Scientist: The target is a DUF6388 family protein from Enterobacteriaceae. Its sequence, which may be just one domain, is: MKTRKQCFEDARQLFISSNQVFIENIQNDAKSIASILGITEDDFINEEVNKAFMKHLDTLPGNSTVRIIEMMAPDEATKKALLLEYYQEISSVLGIPFETYLKENHITL

Our starting binder is a 63-residue minibinder: MNSKLRFLIFLYKRLSKKYKKAIKKKDKKAIKIYERKIKFLLKPMENPGESDKSPFEVWQLLQ

Co-folded model of the target and the binder:
Amino acid sequence: MKTRKQCFEDARQLFISSNQVFIENIQNDAKSIASILGITEDDFINEEVNKAFMKHLDTLPGNSTVRIIEMMAPDEATKKALLLEYYQEISSVLGIPFETYLKENHITL
Amino acid sequence: MNSKLRFLIFLYKRLSKKYKKAIKKKDKKAIKIYERKIKFLLKPMENPGESDKSPFEVWQLLQ
């Protein structure tokens, strides 16, 4: 079954392919900046892309994790399973009962 | 410092700013939520090699 991690990697690749000029600028700067920072070029590029992707997602309304699952899940059964898994994990982090989390956030699975 | 820990520190700085704002507003509900999120974040920061969650997976659970 496709995982939440795989959904996010697909979305990350879509972000990269949709922002080629920005990615090229990062790559062009990588050699000099990575040398100054004492990290590899690949680490610099990867970290800058990841920060940009996360900042992009934060500008959009709503829960971006839910949106990415809905966009990248291959079928309804996988989408529901991934949303269920996610909501159970996030409610656990918050220390509230799962059913309370769903109710307070108006979530219907 | 490895790439995973750098990203987790980046998340911590952002979350800490929101926590400080909640304290200034005296928003008791938000304060409790941010304390739970910070407690969750500190675990992979203390032992980054022991967590099987990627930094993005950690970020997903902080939303």
């Amino acid at each position: 079954m496709k995982t939440r991690k795989q959904c996010f990697e697909d979305a990350r690749q879509l972000f990269i392919s949709s922002n080629q000029v920005f990615i090229e600028n990062i790559q062009n700067d990588a050699k000099s900046i990575a040398s100054i920072l004492g990290i590899t070029e690949d680490d610099f590029i990867n970290e800058e892309v990841n920060k940009a992707f996360m900042k992009h997602l934060d500008t959009l309304p709503g829960n971006s994790t839910v949106r990415i699952i809905e966009m990248m899940a291959p079928d309804e059964a996988t989408k529901k399973a991934l949303l269920l898994e996610y909501y159970q994990e996030i409610s656990s982090v918050l220390g509230i009962p799962f059913e309370t989390y769903l109710k307070e956030n108006h979530i219907t699975l | 410092m490895n790439s995973k820990l750098r990203f987790l520190i980046f998340l911590y700085k952002r979350l800490s700013k929101k926590y400080k704002k909640a304290i200034k507003k005296k928003d008791k509900k938000a304060i409790k939520i941010y304390e739970r999120k910070i407690k969750f974040l500190l675990k992979p920061m203390e032992n980054p090699g022991e967590s099987d969650k990627s930094p993005f997976e950690v970020w997903q659970l902080l939303q």

What is the site like?

Colleague: It is mostly helical, mixing hydrophobic side chains with charged ones, and all three binder helices reach it. The structures and binding effects we discuss are all computed predictions rather than measurements.

Scientist: The first step puts methionine in place of the binder's Phe56. Is binding up, down or flat?

Colleague: Up, in the prediction. In helix 3, the phenylalanine lies against the target's Asn50 and Phe53, whereas methionine touches Asn50 and Phe8. A flexible chain may fit here better than a rigid ring. This variant becomes the parent sequence, on which the next change is made.

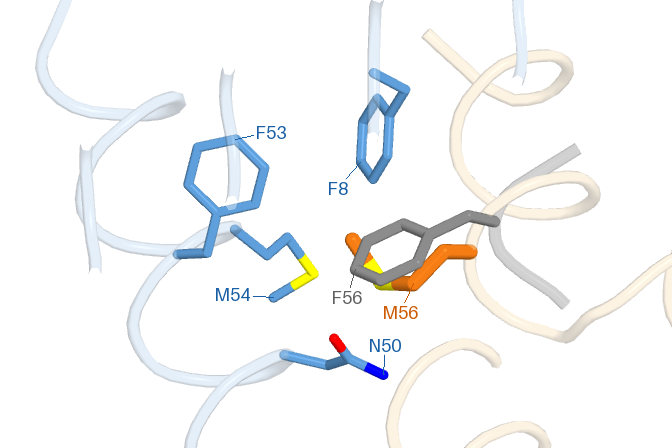
Methionine in place of Phe56, with the old side chain gray, the new one orange, and target Phe8, Asn50, Phe53 and Met54 blue. Dashes in these pictures mark polar contacts in a single prediction; some don't hold up in repeat predictions, and the text doesn't count them.

Scientist: With methionine in place of Phe7 and tyrosine in place of Arg36, would the complex be more or less stable?

Colleague: More stable, as modelled. In helix 1, position 7 keeps the target's Lys51 and trades Asn50 for Glu47 and Met54. In helix 2, tyrosine still rests on target Leu94 but lacks arginine's hydrogen bond to that backbone. Extra hydrophobic contact around Met54 may help, though neither change can take the credit alone. Both join the parent sequence.

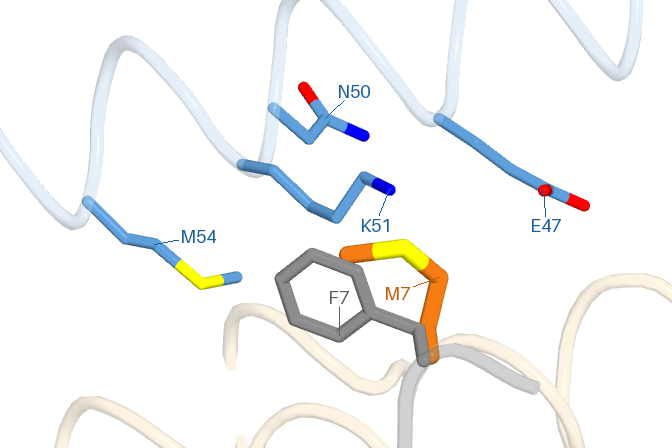
Methionine in place of Phe7, with target Glu47, Asn50, Lys51 and Met54.

Scientist: Tell me if alanine in place of Ser3 compromises binding.

Colleague: Yes, predicted binding suffers. This helix 1 serine touches the target's Asp43 and hydrogen-bonds to Glu47. Alanine keeps only the Asp43 contact, so the missing hydroxyl probably explains the loss. Serine stays.

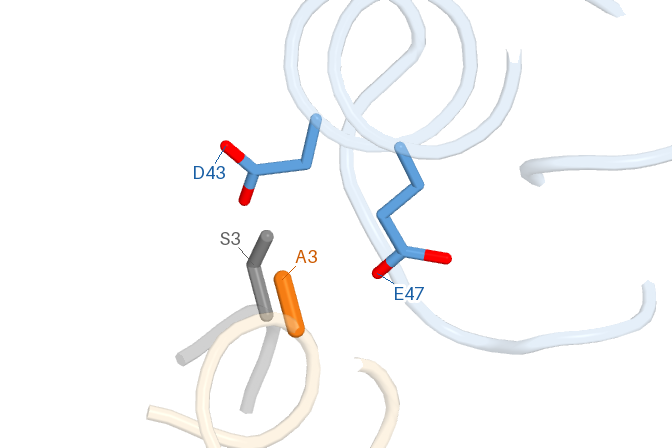
Alanine in place of Ser3, beside target Asp43 and Glu47.

Scientist: If we swap in tryptophan in place of Phe10, does the binder hold on any differently?

Colleague: Yes, it is predicted to hold on better. Both rings sit in helix 1 against the target's Lys51, Met54 and Lys55, but the larger one may cover the methionine and the lysines' hydrocarbon stems more fully. The binder's Arg6 also gains a salt bridge to target Asp43. Tryptophan enters the parent sequence.

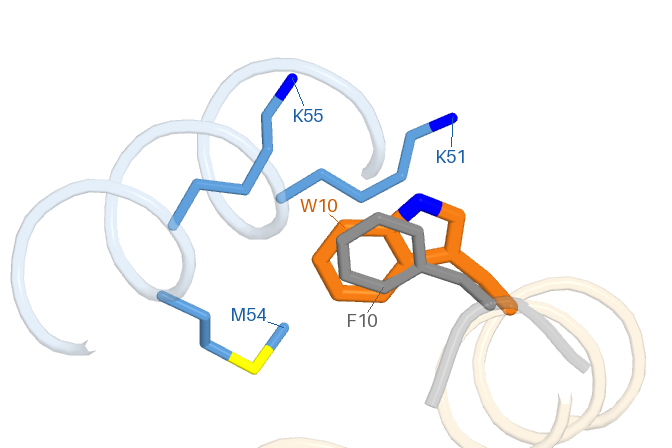
Tryptophan in place of Phe10, against target Lys51, Met54 and Lys55.

Scientist: Up, down or flat with tryptophan in place of Phe40?

Colleague: Flat, by the prediction. Either ring on helix 2 meets only the target's Val93, so the extra bulk seems to find nothing new to cover. The parent sequence keeps phenylalanine.

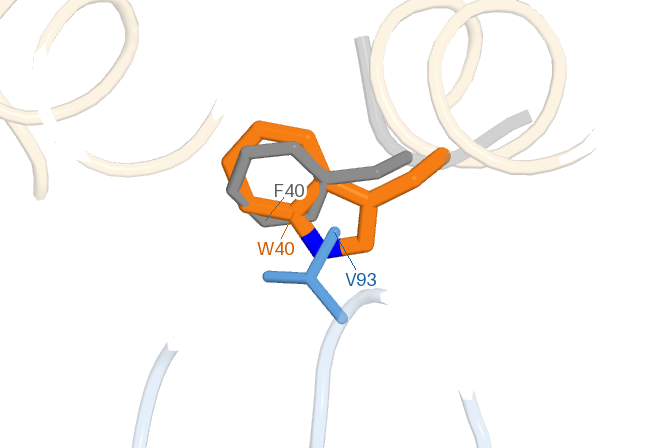
Tryptophan in place of Phe40, next to target Val93.

Scientist: Would leucine in place of Phe40, with phenylalanine in place of Met56, make the complex more or less stable?

Colleague: Less stable, computationally. Leucine still reaches the target's Val93. In this parent sequence, Met56 touches target Phe8, Asn50, Phe53 and Met54, and the ring exchanges Phe8 for Arg12. That fits the earlier preference for methionine, although leucine could share the blame. Neither is kept.

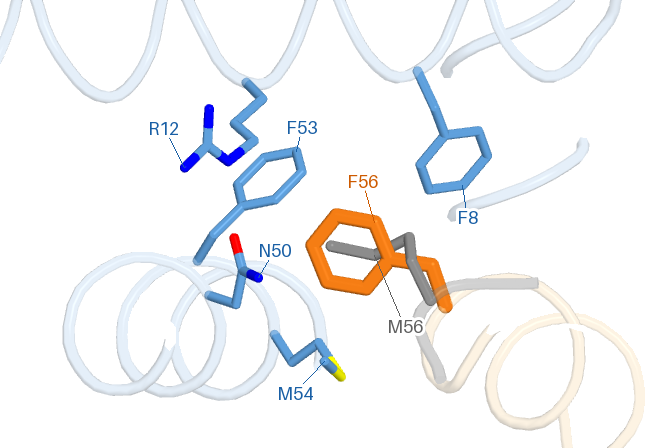
Phenylalanine in place of Met56, with target Phe8, Arg12, Asn50, Phe53 and Met54.

Scientist: Does valine in place of Pro44, together with tyrosine in place of Lys53, compromise binding?

Colleague: No, predicted binding is intact, at about the same level. Position 44, in helix 2, has no lasting target contact either way. The loop lysine's salt bridge to target Glu89 gives way to a hydrogen bond, and tyrosine also leans on Glu89 and Val93. It may be an even trade, and the parent sequence stands.

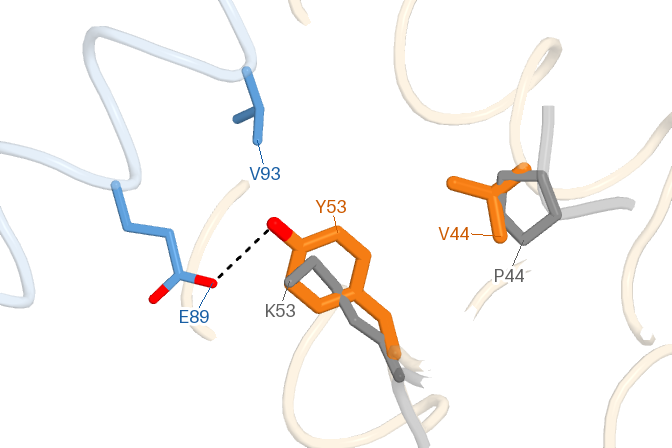
Tyrosine in place of Lys53 and valine in place of Pro44, with target Glu89 and Val93.

Scientist: With tryptophan in place of Arg6, is the binder's hold any different?

Colleague: Yes, the modelled hold is far weaker. From helix 1, arginine lies along the target's Ile39 and forms salt bridges with Asp43 and Glu47. Tryptophan makes no persistent contact, and a bulky neutral ring seems poorly suited to this acidic patch. Arginine stays.

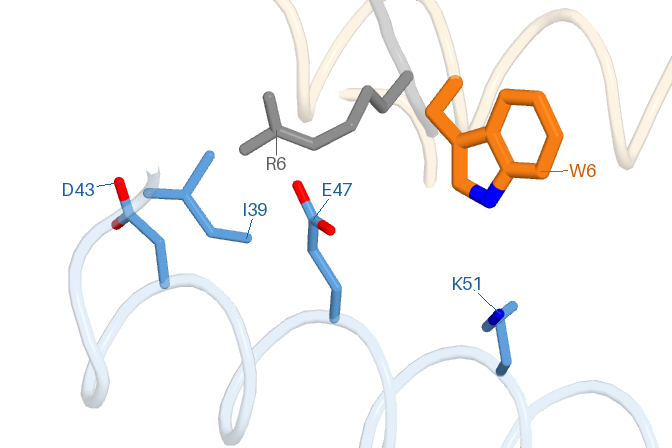
Tryptophan in place of Arg6, with target Ile39, Asp43, Glu47 and Lys51.

Scientist: Take tryptophan in place of Phe40 and alanine in place of Leu61. Up, down or flat?

Colleague: Predicted binding goes down. Leu61, in helix 3, nestles among the target's Tyr86, Glu89, Ile90 and Val93. Alanine reaches none of them, position 40 loses Val93, and the binder shifts on the target. Since this tryptophan is neutral alone, removing leucine's bulk is the likelier cause. Both changes are dropped.

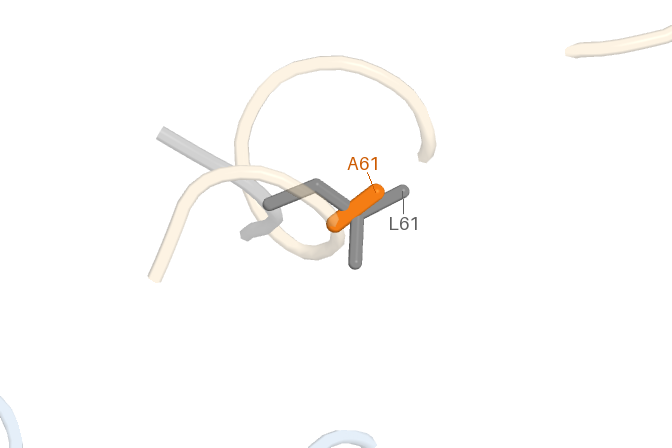
Alanine in place of Leu61, with the old binder laid onto the new pose and no target residue near enough to draw.

Scientist: If lysine went in place of Asp52 and tyrosine in place of Trp59, would the complex be more or less stable?

Colleague: Less stable, the prediction says. Neither loop residue at 52 engages the target consistently. Trp59, in helix 3, spans target Phe8, Met54, Leu57 and Asp58, while tyrosine hydrogen-bonds to Asp58 but loses Phe8. Reduced hydrophobic coverage is a plausible cause, though the charge reversal at 52 could matter too. Neither carries forward.

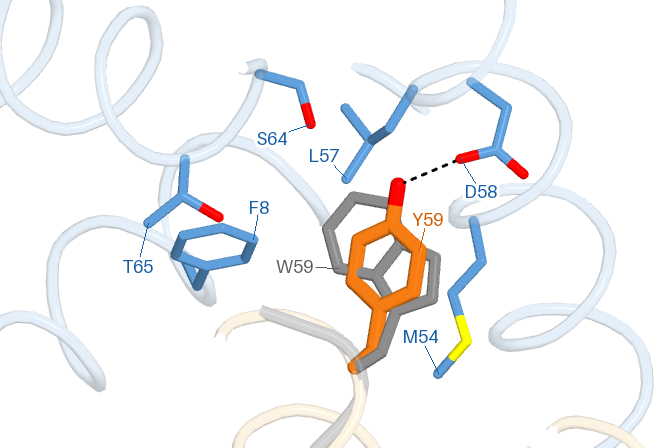
Tyrosine in place of Trp59, with target Phe8, Met54, Leu57, Asp58, Ser64 and Thr65.

Scientist: Tell me if tyrosine in place of Met56, plus asparagine in place of Trp59, compromises binding.

Colleague: Yes, severely, as computed. Tyrosine touches the target's Phe8 and Phe53 and hydrogen-bonds to the Phe8 backbone, but gives up Asn50 and Met54. Small, polar asparagine retains only Met54. Together they probably leave this hydrophobic patch poorly filled, so the parent sequence keeps its own residues.

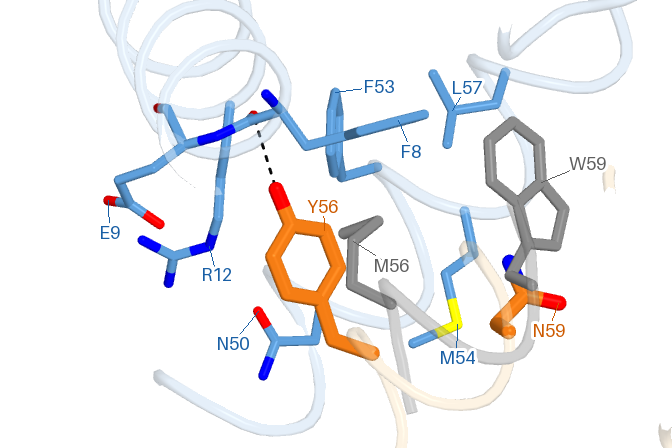
Tyrosine in place of Met56 and asparagine in place of Trp59, with target Phe8, Glu9, Arg12, Asn50, Phe53, Met54 and Leu57.

Scientist: If we swap in arginine in place of Leu61 and phenylalanine in place of Gln63, does the hold differ?

Colleague: Yes, it is expected to be much weaker. Arginine abandons leucine's contacts and only grazes the target's Glu89. At the binder's tip, phenylalanine finds target Phe8, Leu57 and Ile68 and keeps a backbone hydrogen bond to Thr65, but cannot make glutamine's side-chain bonds there. A charge in a largely hydrophobic spot and lost polar pairing could both contribute. Neither change stays.

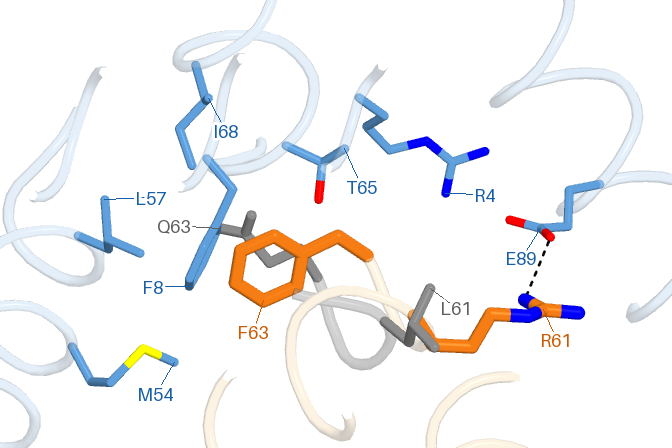
Phenylalanine in place of Gln63 and arginine in place of Leu61, with the old binder laid onto the new pose, near target Arg4, Phe8, Met54, Leu57, Thr65, Ile68 and Glu89.

Scientist: Is binding up, down or flat with glycine in place of Lys26?

Colleague: Flat, as modelled. Neither residue in this binder loop has a regular partner on the target, which is probably why it matters so little. The parent sequence is unchanged.

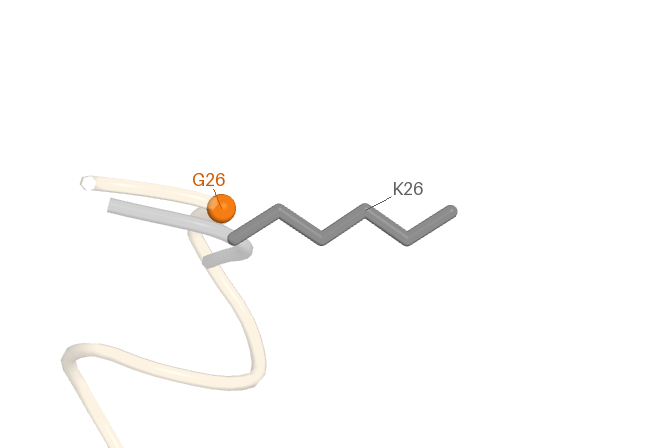
Glycine in place of Lys26, with no target residue near enough to draw.

Scientist: Would alanine in place of Arg6 leave the complex more or less stable?

Colleague: Less stable, in the prediction. The contact with target Ile39 and the salt bridges to Asp43 and Glu47 disappear. A small and a large replacement both fall short, suggesting that arginine's charge and reach are what count. Tryptophan's heavier penalty may reflect its bulk. Arginine remains.

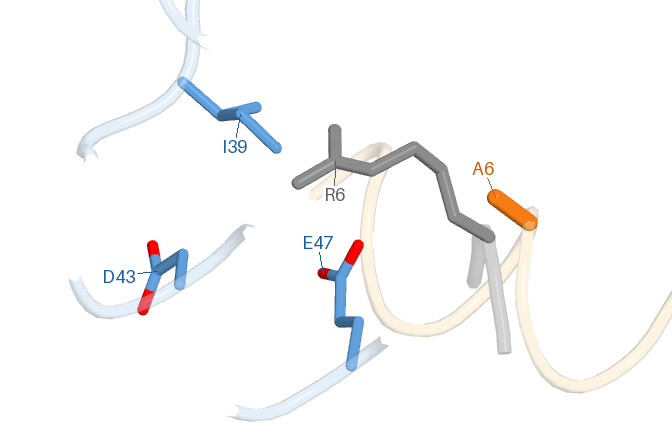
Alanine in place of Arg6, with target Ile39, Asp43 and Glu47.

Scientist: Does tyrosine in place of Met56, on its own, compromise binding?

Colleague: Yes, computed binding is weaker. Like phenylalanine, it keeps the target's Asn50, Phe53 and Met54 but exchanges Phe8 for Arg12, again suggesting that rings fit less well here. The loss is smaller than when asparagine occupies position 59 too, so that change probably adds its own cost. Methionine stays.

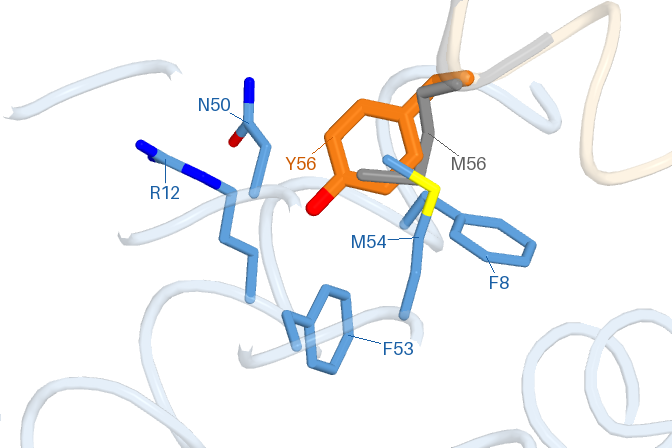
Tyrosine in place of Met56, with target Phe8, Arg12, Asn50, Phe53 and Met54.

Scientist: With isoleucine in place of Leu61, does the binder hold on any differently?

Colleague: Not really; the predicted hold is much as before. Isoleucine loses the target's Ile90 but keeps Tyr86, Glu89 and Val93. A hydrophobic side chain of this size appears sufficient. The parent sequence retains leucine.

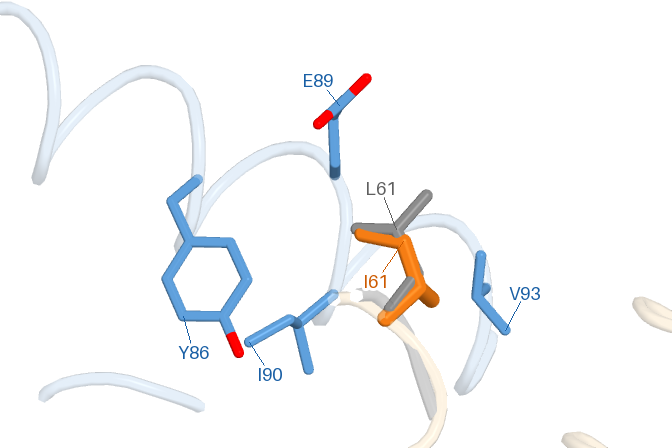
Isoleucine in place of Leu61, with target Tyr86, Glu89, Ile90 and Val93.

Scientist: And proline in place of Glu57: up, down or flat?

Colleague: Far down, in the prediction, with no reliable placement of the binder on the target. The glutamate only brushes target Lys5, so its contacts don't explain this. Proline lacks the backbone hydrogen that a helix uses for bonding, and may distort helix 3, which carries much of the interface. Glutamate stays.

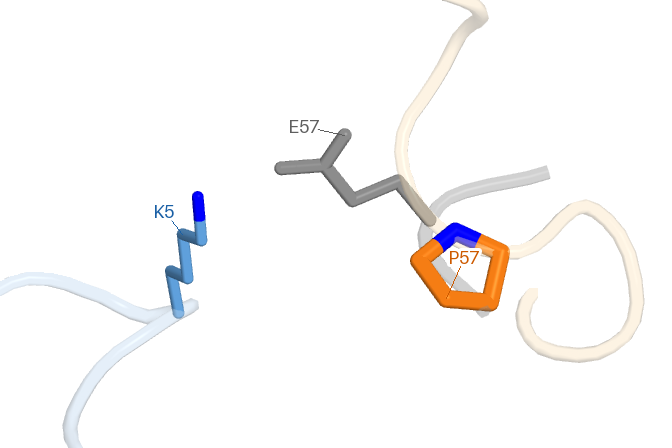
Proline in place of Glu57, with the variant laid onto the earlier pose near target Lys5.

Scientist: Which design comes out best overall?

Colleague: The one carrying Met7, Trp10, Tyr36 and Met56. It is predicted to bind far better than the starting design, with a confidently modelled interface. Its sequence is: MNSKLRMLIWLYKRLSKKYKKAIKKKDKKAIKIYEYKIKFLLKPMENPGESDKSPMEVWQLLQ

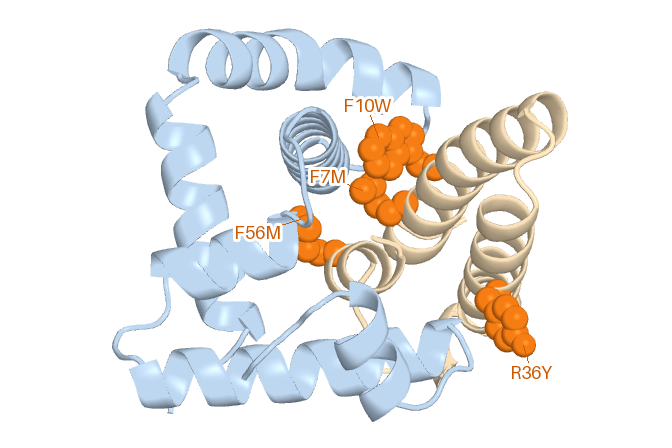
The whole final complex, with the target pale blue, the binder pale orange, and side chains that differ from the start as orange spheres.

Scientist: So what does this target want from a binder?

Colleague: The predictions favor hydrophobic coverage flanked by matched polar groups. On helix 3, that means flexible Met56 and broad Trp59 over the target's Phe8 and Met54, and leucine or isoleucine at 61 against target Tyr86 and Val93. On helix 1, they favor tryptophan at 10 across the target's Lys51, Met54 and Lys55, with Ser3 and Arg6 supplying a hydroxyl and a positive charge to its acidic patch at Asp43 and Glu47.

The binder's Met7 and Tyr36 are supported only as a pair. Its Arg14 pairs with target Asp58, and its Gln60 and Gln63 hydrogen-bond to target Arg4 and Thr65 respectively, though no step isolates their contributions. Binder positions 26, 40, 44 and 53 look more tolerant.

The predictions argue against removing the hydroxyl at 3 or the charge at 6, and against rings at 56 or proline at 57 in helix 3. Less certainly, because those changes come in pairs, they also disfavor shrinking Trp59 or putting a tiny or charged side chain at 61.